Designing a nanobody against an AIG2-like protein

The target is a gamma-glutamylcyclotransferase AIG2-like domain-containing protein. The nanobody sits on a site made of helices, loops and a little strand, where aromatic side chains lie close to exposed backbone.

Target sequence: MTKEVLVATYGSLRSGQANYHVNSRAGGESIGEGWTCKEYQLGRYRGAYFPVVTLGNPVSQVRVEVFKTTEDGLHGPYDALEGFPSFYNRTQVPVRMDDGTEVMAWIYHIERNDVASEVVKHGDWVKHLDNM

Starting nanobody sequence: QVQLQESGGGLVQAGGSLRLSCAASGSVFEIFNAGWYRQAPGKQRELVAHSFFGGGTNYADSVKGRFTISRDNAKNTVYLQMNSLKPEDTAVYYCNAYVADYDGYYGSYWGQGTQVTVSS

The two are predicted to dock like this:
């Protein structure tokens, strides 16, 4: 029996973004978009071109695309891309999907709130990039 | 199987420079995230510099402006250029890298460490 694993992505793994191809390496298939049920801080990782979520300074719900994968996909390509556990941690959080359902999905984040700059008040990194 | 090997450590006078190398060997298809960590006696291991997959870097505040991480994907090697060294930089430096092999296996690997000693 294969356990279903969901990954909530908010940055380069999303459709149309630079690392979208890593989803297929992980056997990940999109089940759609949604918003995290709780508020977090979404911003640019200090010194980088990609976003980070931090848990300690809630600002907004975070726009995510959720991918269904396997344990091997999570522990392999997703963890490798995100650097878990050396750089990022991950936590399961509730996500309200656009179709109205709620799911529990892994979200990658950092504990230190000071690593985020250019906080994205509306919570959608892709929309943020479009307005730049 | 993938192995990481650090080199370039040693004894240096304060104000000097060293360049550390971390060579990945074995079935290395692609290096994802990689970074340098250090641990002084009696202290916790700390991040020094990180090189993200797809670009981007991050540095500990204590080394910003003095240290530069870089990589050469053709050689499967990650570097740490350490300039303006201080006695407080004395530590064992460890390399960490996430590697995809040619069989599609992903792993996180650590090197054995290389000693850096900065004398006043």
């Amino acid at each position: 029996m294969t356990k279903e694993v969901l990954v909530a992505t908010y940055g380069s793994l999303r459709s149309g973004q630079a690392n979208y191809h890593v989803n297929s390496r992980a056997g990940g298939e999109s089940i759609g978009e949604g918003w995290t049920c709780k508020e977090y801080q979404l911003g640019r990782y200090r010194g980088a071109y990609f976003p980070v979520v931090t848990l300690g300074n809630p600002v907004s719900q975070v726009r995510v695309e959720v991918f269904k994968t396997t344990e091997d996909g999570l522990h392999g390509p997703y963890d490798a891309l995100e650097g878990f556990p050396s750089f990022y941690n991950r936590t399961q959080v509730p996500v309200r999907m656009d179709d109205g359902t709620e799911v529990m999905a892994w979200i990658y984040h950092i504990e230190r709130n000071d690593v985020a700059s250019e906080v994205v008040k509306h919570g959608d990194w892709v929309k943020h990039l479009d307005n730049m | 199987q993938v192995q990481l090997q650090e080199s370039g450590g040693g004894l240096v006078q304060a104000g000097g420079s060293l360049r550390l190398s971390c060579a990945a060997s074995g079935s290395v298809f692609e290096i994802f995230n990689a970074g340098w960590y250090r641990q002084a006696p009696g202290k916790q291991r700390e991040l020094v510099a990180h090189s993200f997959f797809g670009g981007g870097t991050n540095y500990a505040d204590s080394v910003k402006g003095r240290f530069t991480i870089s990589r050469d994907n053709a050689k499967n090697t990650v570097y740490l250029q350490m300039n303006s060294l201080k006695p407080e930089d004395t530590a064992v430096y460890y390399c960490n890298a996430y590697v995809a092999d040619y069989d599609g296996y992903y792993g996180s690997y650590w090197g054995q460490g290389t000693q850096v000693t900065v004398s006043s």

All structures and binding outcomes described here come from computation, and none is measured. Residues are numbered sequentially along each chain, not by an antibody scheme.

In the starting model, the nanobody's CDR1 meets target R25, A80 and L81, while CDR2 touches target Y45, F50, L81 and F87. CDR3 lies along the target stretch from G76 to S86, and a few framework residues also take part. Each mutant is built from and compared with the parent sequence, meaning the best design so far.

1. Does N58->V in the nanobody's CDR2 weaken binding? Prediction: No, it strengthens it greatly. The asparagine rests against target Y45 alone, whereas valine also touches target F50 and F87. A compact, nonpolar side chain probably suits this cluster of aromatic rings better than an amide, which is costly to pull out of water. The mutant becomes the parent sequence.

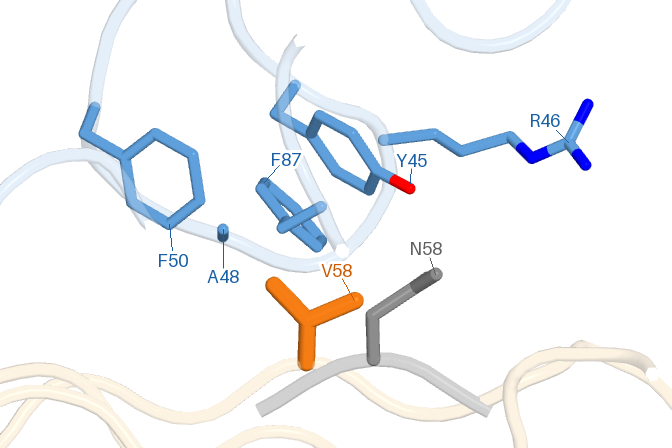
N58->V is shown with the old side chain in gray, the new one in orange, and target residues including Y45, F50 and F87 in blue. The close-ups each come from a single predicted structure, whose polar contacts are dashed; a bond that most other predictions lack is treated as absent in the text.

2. Is there any binding penalty from Y98->N in CDR3? Prediction: None; it's a bonus. Tyrosine lies against target A80, G83, F84 and S86, hydrogen bonding to the backbone of the last three and to the S86 side chain. Asparagine keeps the packing against A80 and G83 and the bond to the F84 backbone, while binder N33 gains a hydrogen bond to the backbone of target A80. The smaller residue may let its neighbors settle more favorably, despite the contacts it gives up. The swap is carried forward.

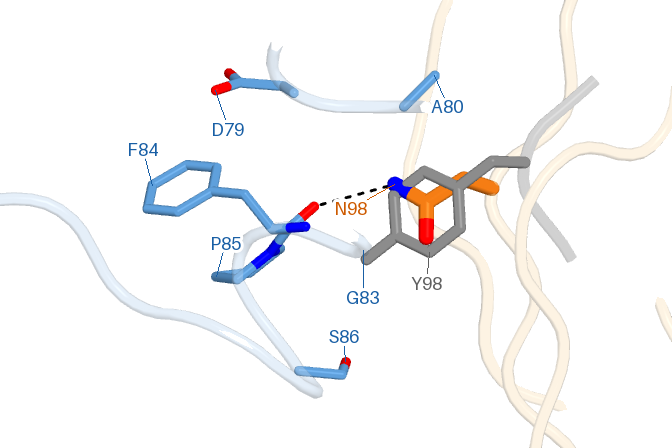
Y98->N is shown with target A80, G83, F84 and S86.

3. How is binding affected by G54->I in CDR2? Prediction: Positively. Glycine has no lasting contact with the target, but isoleucine reaches target N19 in a loop and V22 in a helix. Placing a side chain where there was none probably helps by extending the interface. This swap joins the parent sequence.

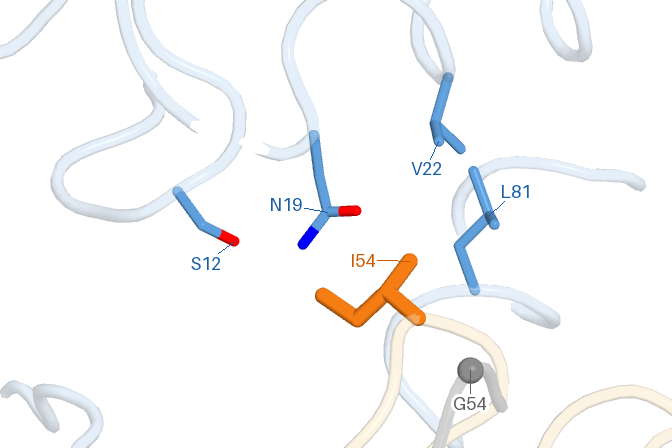
G54->I is shown with target S12, N19, V22 and L81.

4. Does F29->D in CDR1 weaken binding? Prediction: No, binding looks unaffected. Neither phenylalanine nor aspartate stays in touch with the target, which may be why trading a ring for a negative charge matters so little. The parent sequence keeps F29.

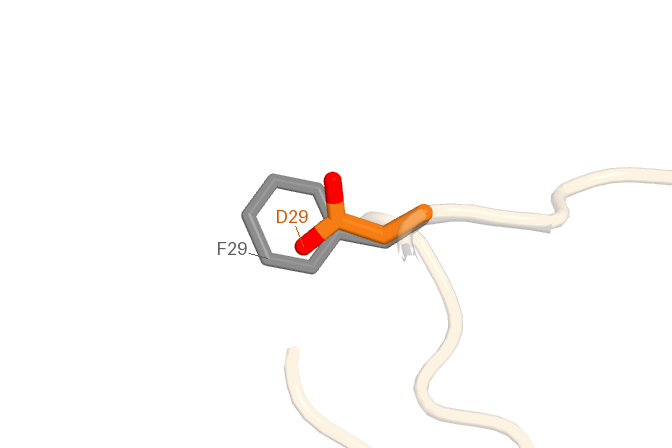
F29->D is shown with no target residue near enough to draw.

5. Does Y106->I in CDR3 carry a binding penalty? Prediction: Yes, a large one. Tyrosine covers the target's helical residues G76, P77 and A80. Isoleucine retains G76 and P77 but misses A80. Elsewhere, binder N98 loses its packing against target G83, although binder Y37 gains packing against target S86. Glycine, proline and alanine offer a shallow surface, which a broad, flat ring likely covers better than a branched chain. Y106 stays.

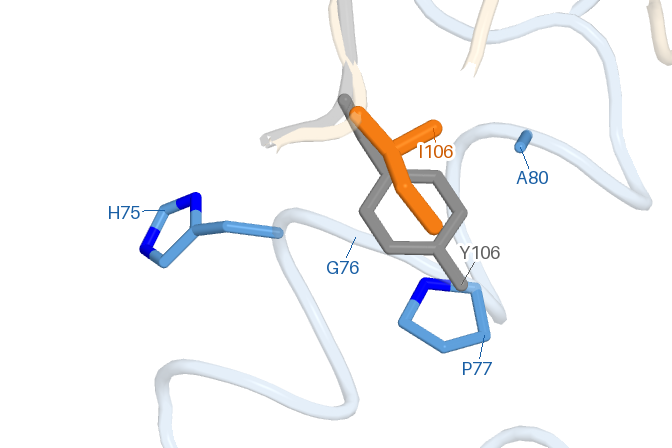
Y106->I is shown with target H75, G76, P77 and A80.

6. What does I54->T in CDR2 do to binding? Prediction: Nothing much. Isoleucine touches target N19 and V22, and the smaller, more polar threonine touches only N19. The V22 contact therefore seems dispensable, and a modest branched side chain may be enough here. The parent sequence retains I54.

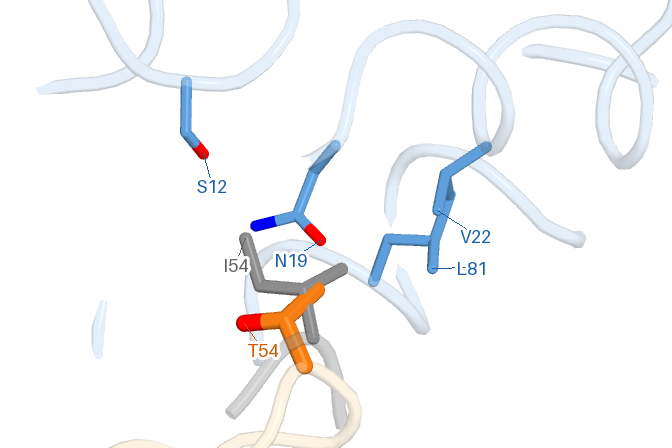
I54->T is shown with target S12, N19, V22 and L81.

7. Is binding weakened by V58->R in CDR2? Prediction: Yes, severely. Valine nestles among target Y45, F50 and F87. With arginine the nanobody cannot be placed reliably on the target, so its new contacts are unknown. A long, charged side chain plausibly fits poorly in the nonpolar space that valine occupies. The swap is dropped.

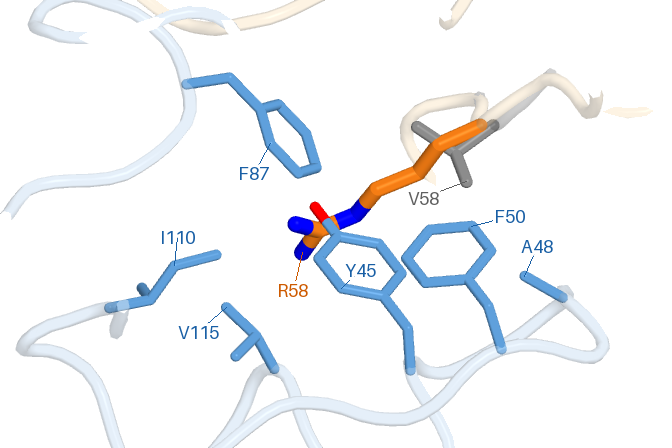
V58->R is overlaid on the earlier design's pose, near target Y45, A48, F50 and F87.

8. Any binding penalty from F32->D in CDR1? Prediction: Yes, a heavy one. In the parent sequence, phenylalanine leans on target A80 and L81. The mutant yields no trustworthy model of the complex, but aspartate presumably both removes that hydrophobic cover and brings a charge to a nonpolar patch. F32 is kept.

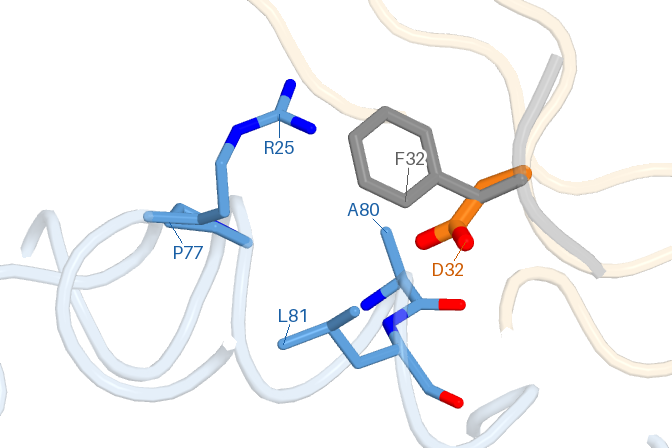
F32->D is overlaid on the earlier design's pose, near target R25, P77, A80 and L81.

9. How is binding affected by Y106->S in CDR3? Prediction: Negatively, and by a wide margin. Where tyrosine spans target G76, P77 and A80, serine reaches only G76. Both side chains carry a hydroxyl, so the result suggests that this group cannot stand in for the ring's surface and reach. The parent sequence is unchanged.

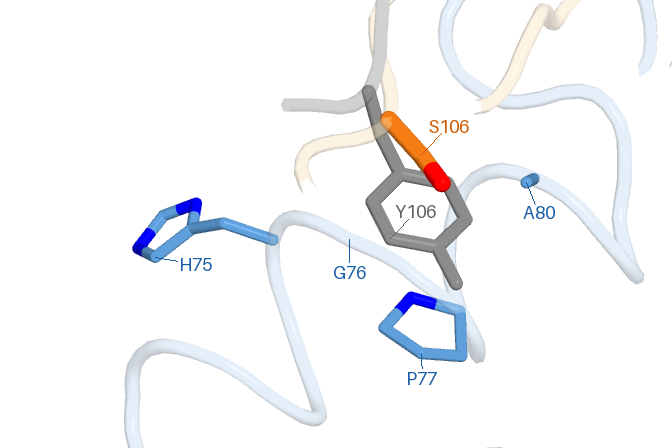
Y106->S is shown with target H75, G76, P77 and A80.

10. Does N33->R in CDR1 weaken binding? Prediction: Yes, it does, sharply. Asparagine hydrogen bonds to the backbone of target L81 and sits against G83. The mutant's position on the target is too uncertain to assign contacts. Arginine is probably too long for a spot so close to the target's main chain, and N33 stays.

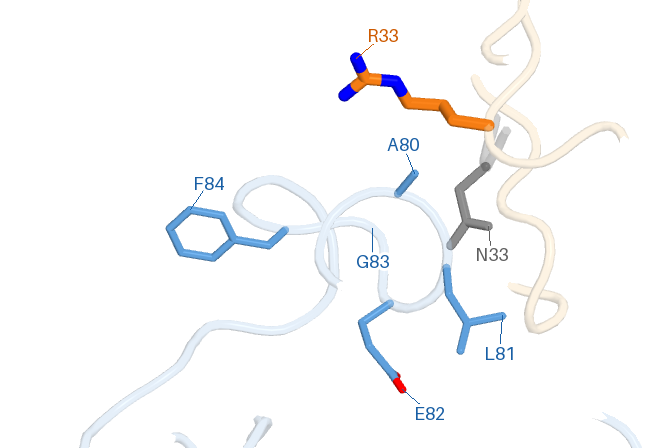
N33->R is shown with target A80, L81, E82, G83 and F84.

11. Is there a binding penalty from combining F29->D in CDR1 with F52->L in CDR2? Prediction: None; the pair brings a gain. Position 29 has no stable target contact before or after, and leucine at 52 touches target F50 and F87 just as phenylalanine does. The new contacts lie elsewhere: binder I54 meets target L13, and the binder's framework residue W110 meets target S86. A small shift in how the nanobody sits could account for them. F29->D alone looks neutral in mutant 4, but F52->L is not tried alone, so the credit belongs to the pair. Both swaps enter the parent sequence.

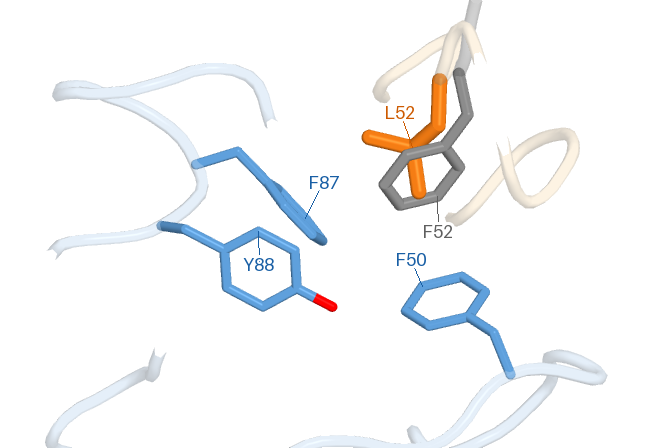
F52->L is shown with target F50, F87 and Y88.

12. How is binding affected by A100->S in CDR3? Prediction: It isn't, really. Neither alanine nor serine engages the target consistently, so the added hydroxyl has no evident partner there. Binder I54 loses its contact with target N19 at no apparent cost. The swap is not kept.

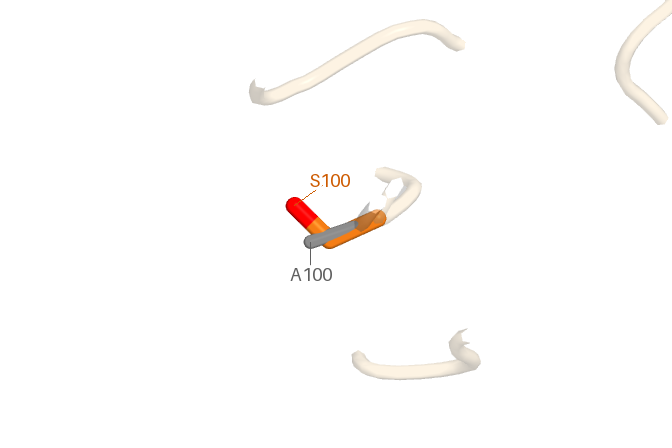
A100->S is shown with no target residue close enough to appear.

13. Does Y106->L in CDR3 weaken binding? Prediction: Yes, by a lot. Tyrosine lies across target G76, P77 and A80, while the leucine mutant has no dependable placement from which to read contacts. Taken with the isoleucine and serine mutants, this suggests that hydrophobicity is not enough and that tyrosine's size and flat shape matter. The parent sequence keeps Y106.

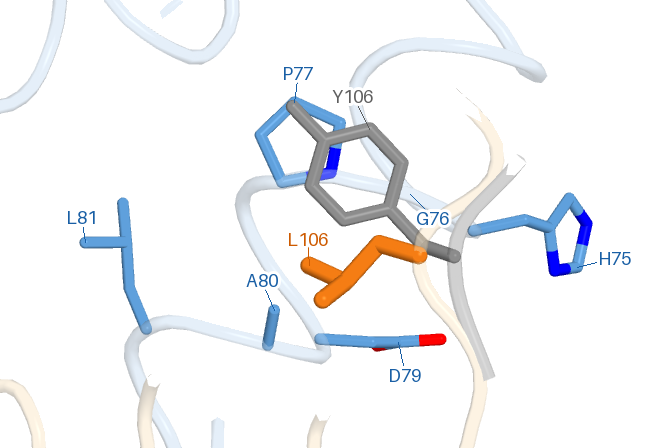
Y106->L is overlaid on the earlier design's pose, near target G76, P77, D79 and A80.

14. Any binding penalty from V99->I in CDR3? Prediction: None, and no bonus either. Neither side chain holds a contact with the target, so the extra carbon likely has little to act on. Binder W110 no longer rests against target S86, which hints that this contact is not essential. V99 stays.

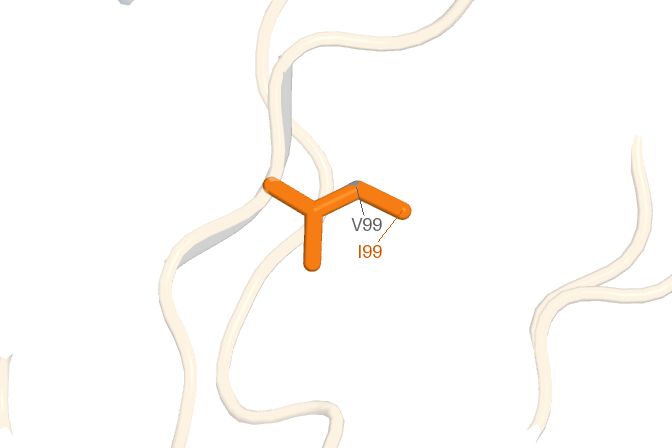
V99->I is shown with no target residue within drawing range.

15. How does binding respond to Y102->T in CDR3? Prediction: It hardly changes. Neither tyrosine nor threonine makes a persistent target contact here. Unlike the ring at 106, this one seems replaceable, although both belong to the same loop. The swap is not carried forward.

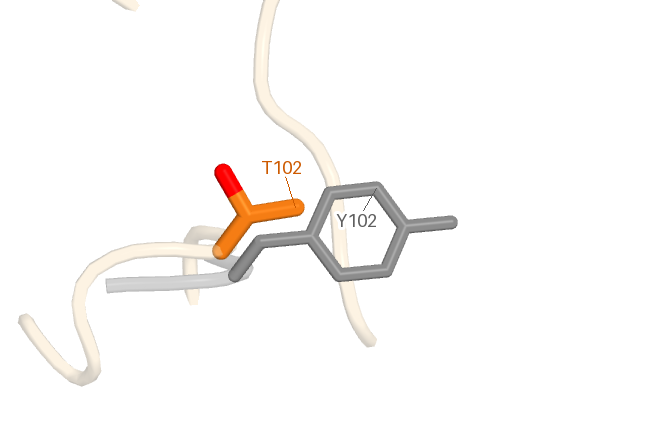
Y102->T is shown with no target residue near enough to include.

The best design overall is mutant 11, which carries F29->D, F52->L, G54->I, N58->V and Y98->N. It is predicted to bind far better than the starting nanobody, and its interface is modelled with confidence.

Final nanobody sequence: QVQLQESGGGLVQAGGSLRLSCAASGSVDEIFNAGWYRQAPGKQRELVAHSLFIGGTVYADSVKGRFTISRDNAKNTVYLQMNSLKPEDTAVYYCNANVADYDGYYGSYWGQGTQVTVSS

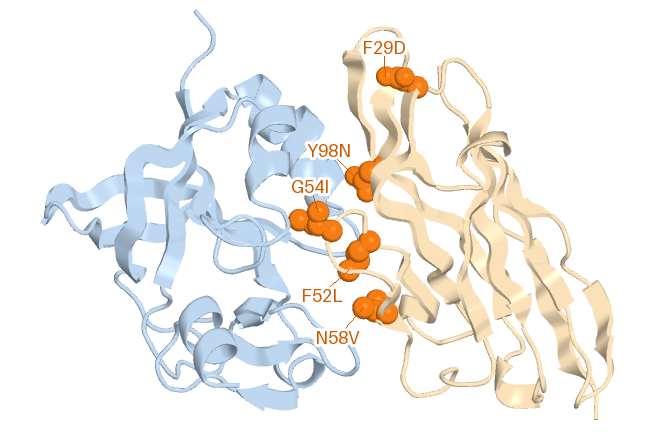
The whole final complex is shown with the target in pale blue, the binder in pale orange, and side chains that differ from the start as orange spheres.

What does this target want from a binder? At the target's aromatic cluster of Y45, F50 and F87, the predictions favor a compact, nonpolar valine at binder position 58, with leucine at 52 favored in the company of D29. On the target's helical surface around A80, they favor aromatic rings: F32 over aspartate, and Y106 over every replacement tried. Along the target backbone from A80 to F84, they favor short hydrogen-bonding amides at binder positions 33 and 98. Position 54 does better with a side chain than without, and isoleucine and threonine serve about equally.

The final model also includes a salt bridge from binder E30 to target R25, hydrogen bonds from binder Y37 and N96 to target S86, and packing of binder L47 and H50 against target F87 and of binder F53 against target L81. No swap probes their importance.

The predictions argue against arginine at binder positions 33 and 58, aspartate at 32, and small or aliphatic residues at 106. Single swaps at 29, 99, 100 and 102, which lack lasting contact with the target, leave predicted binding about where it is.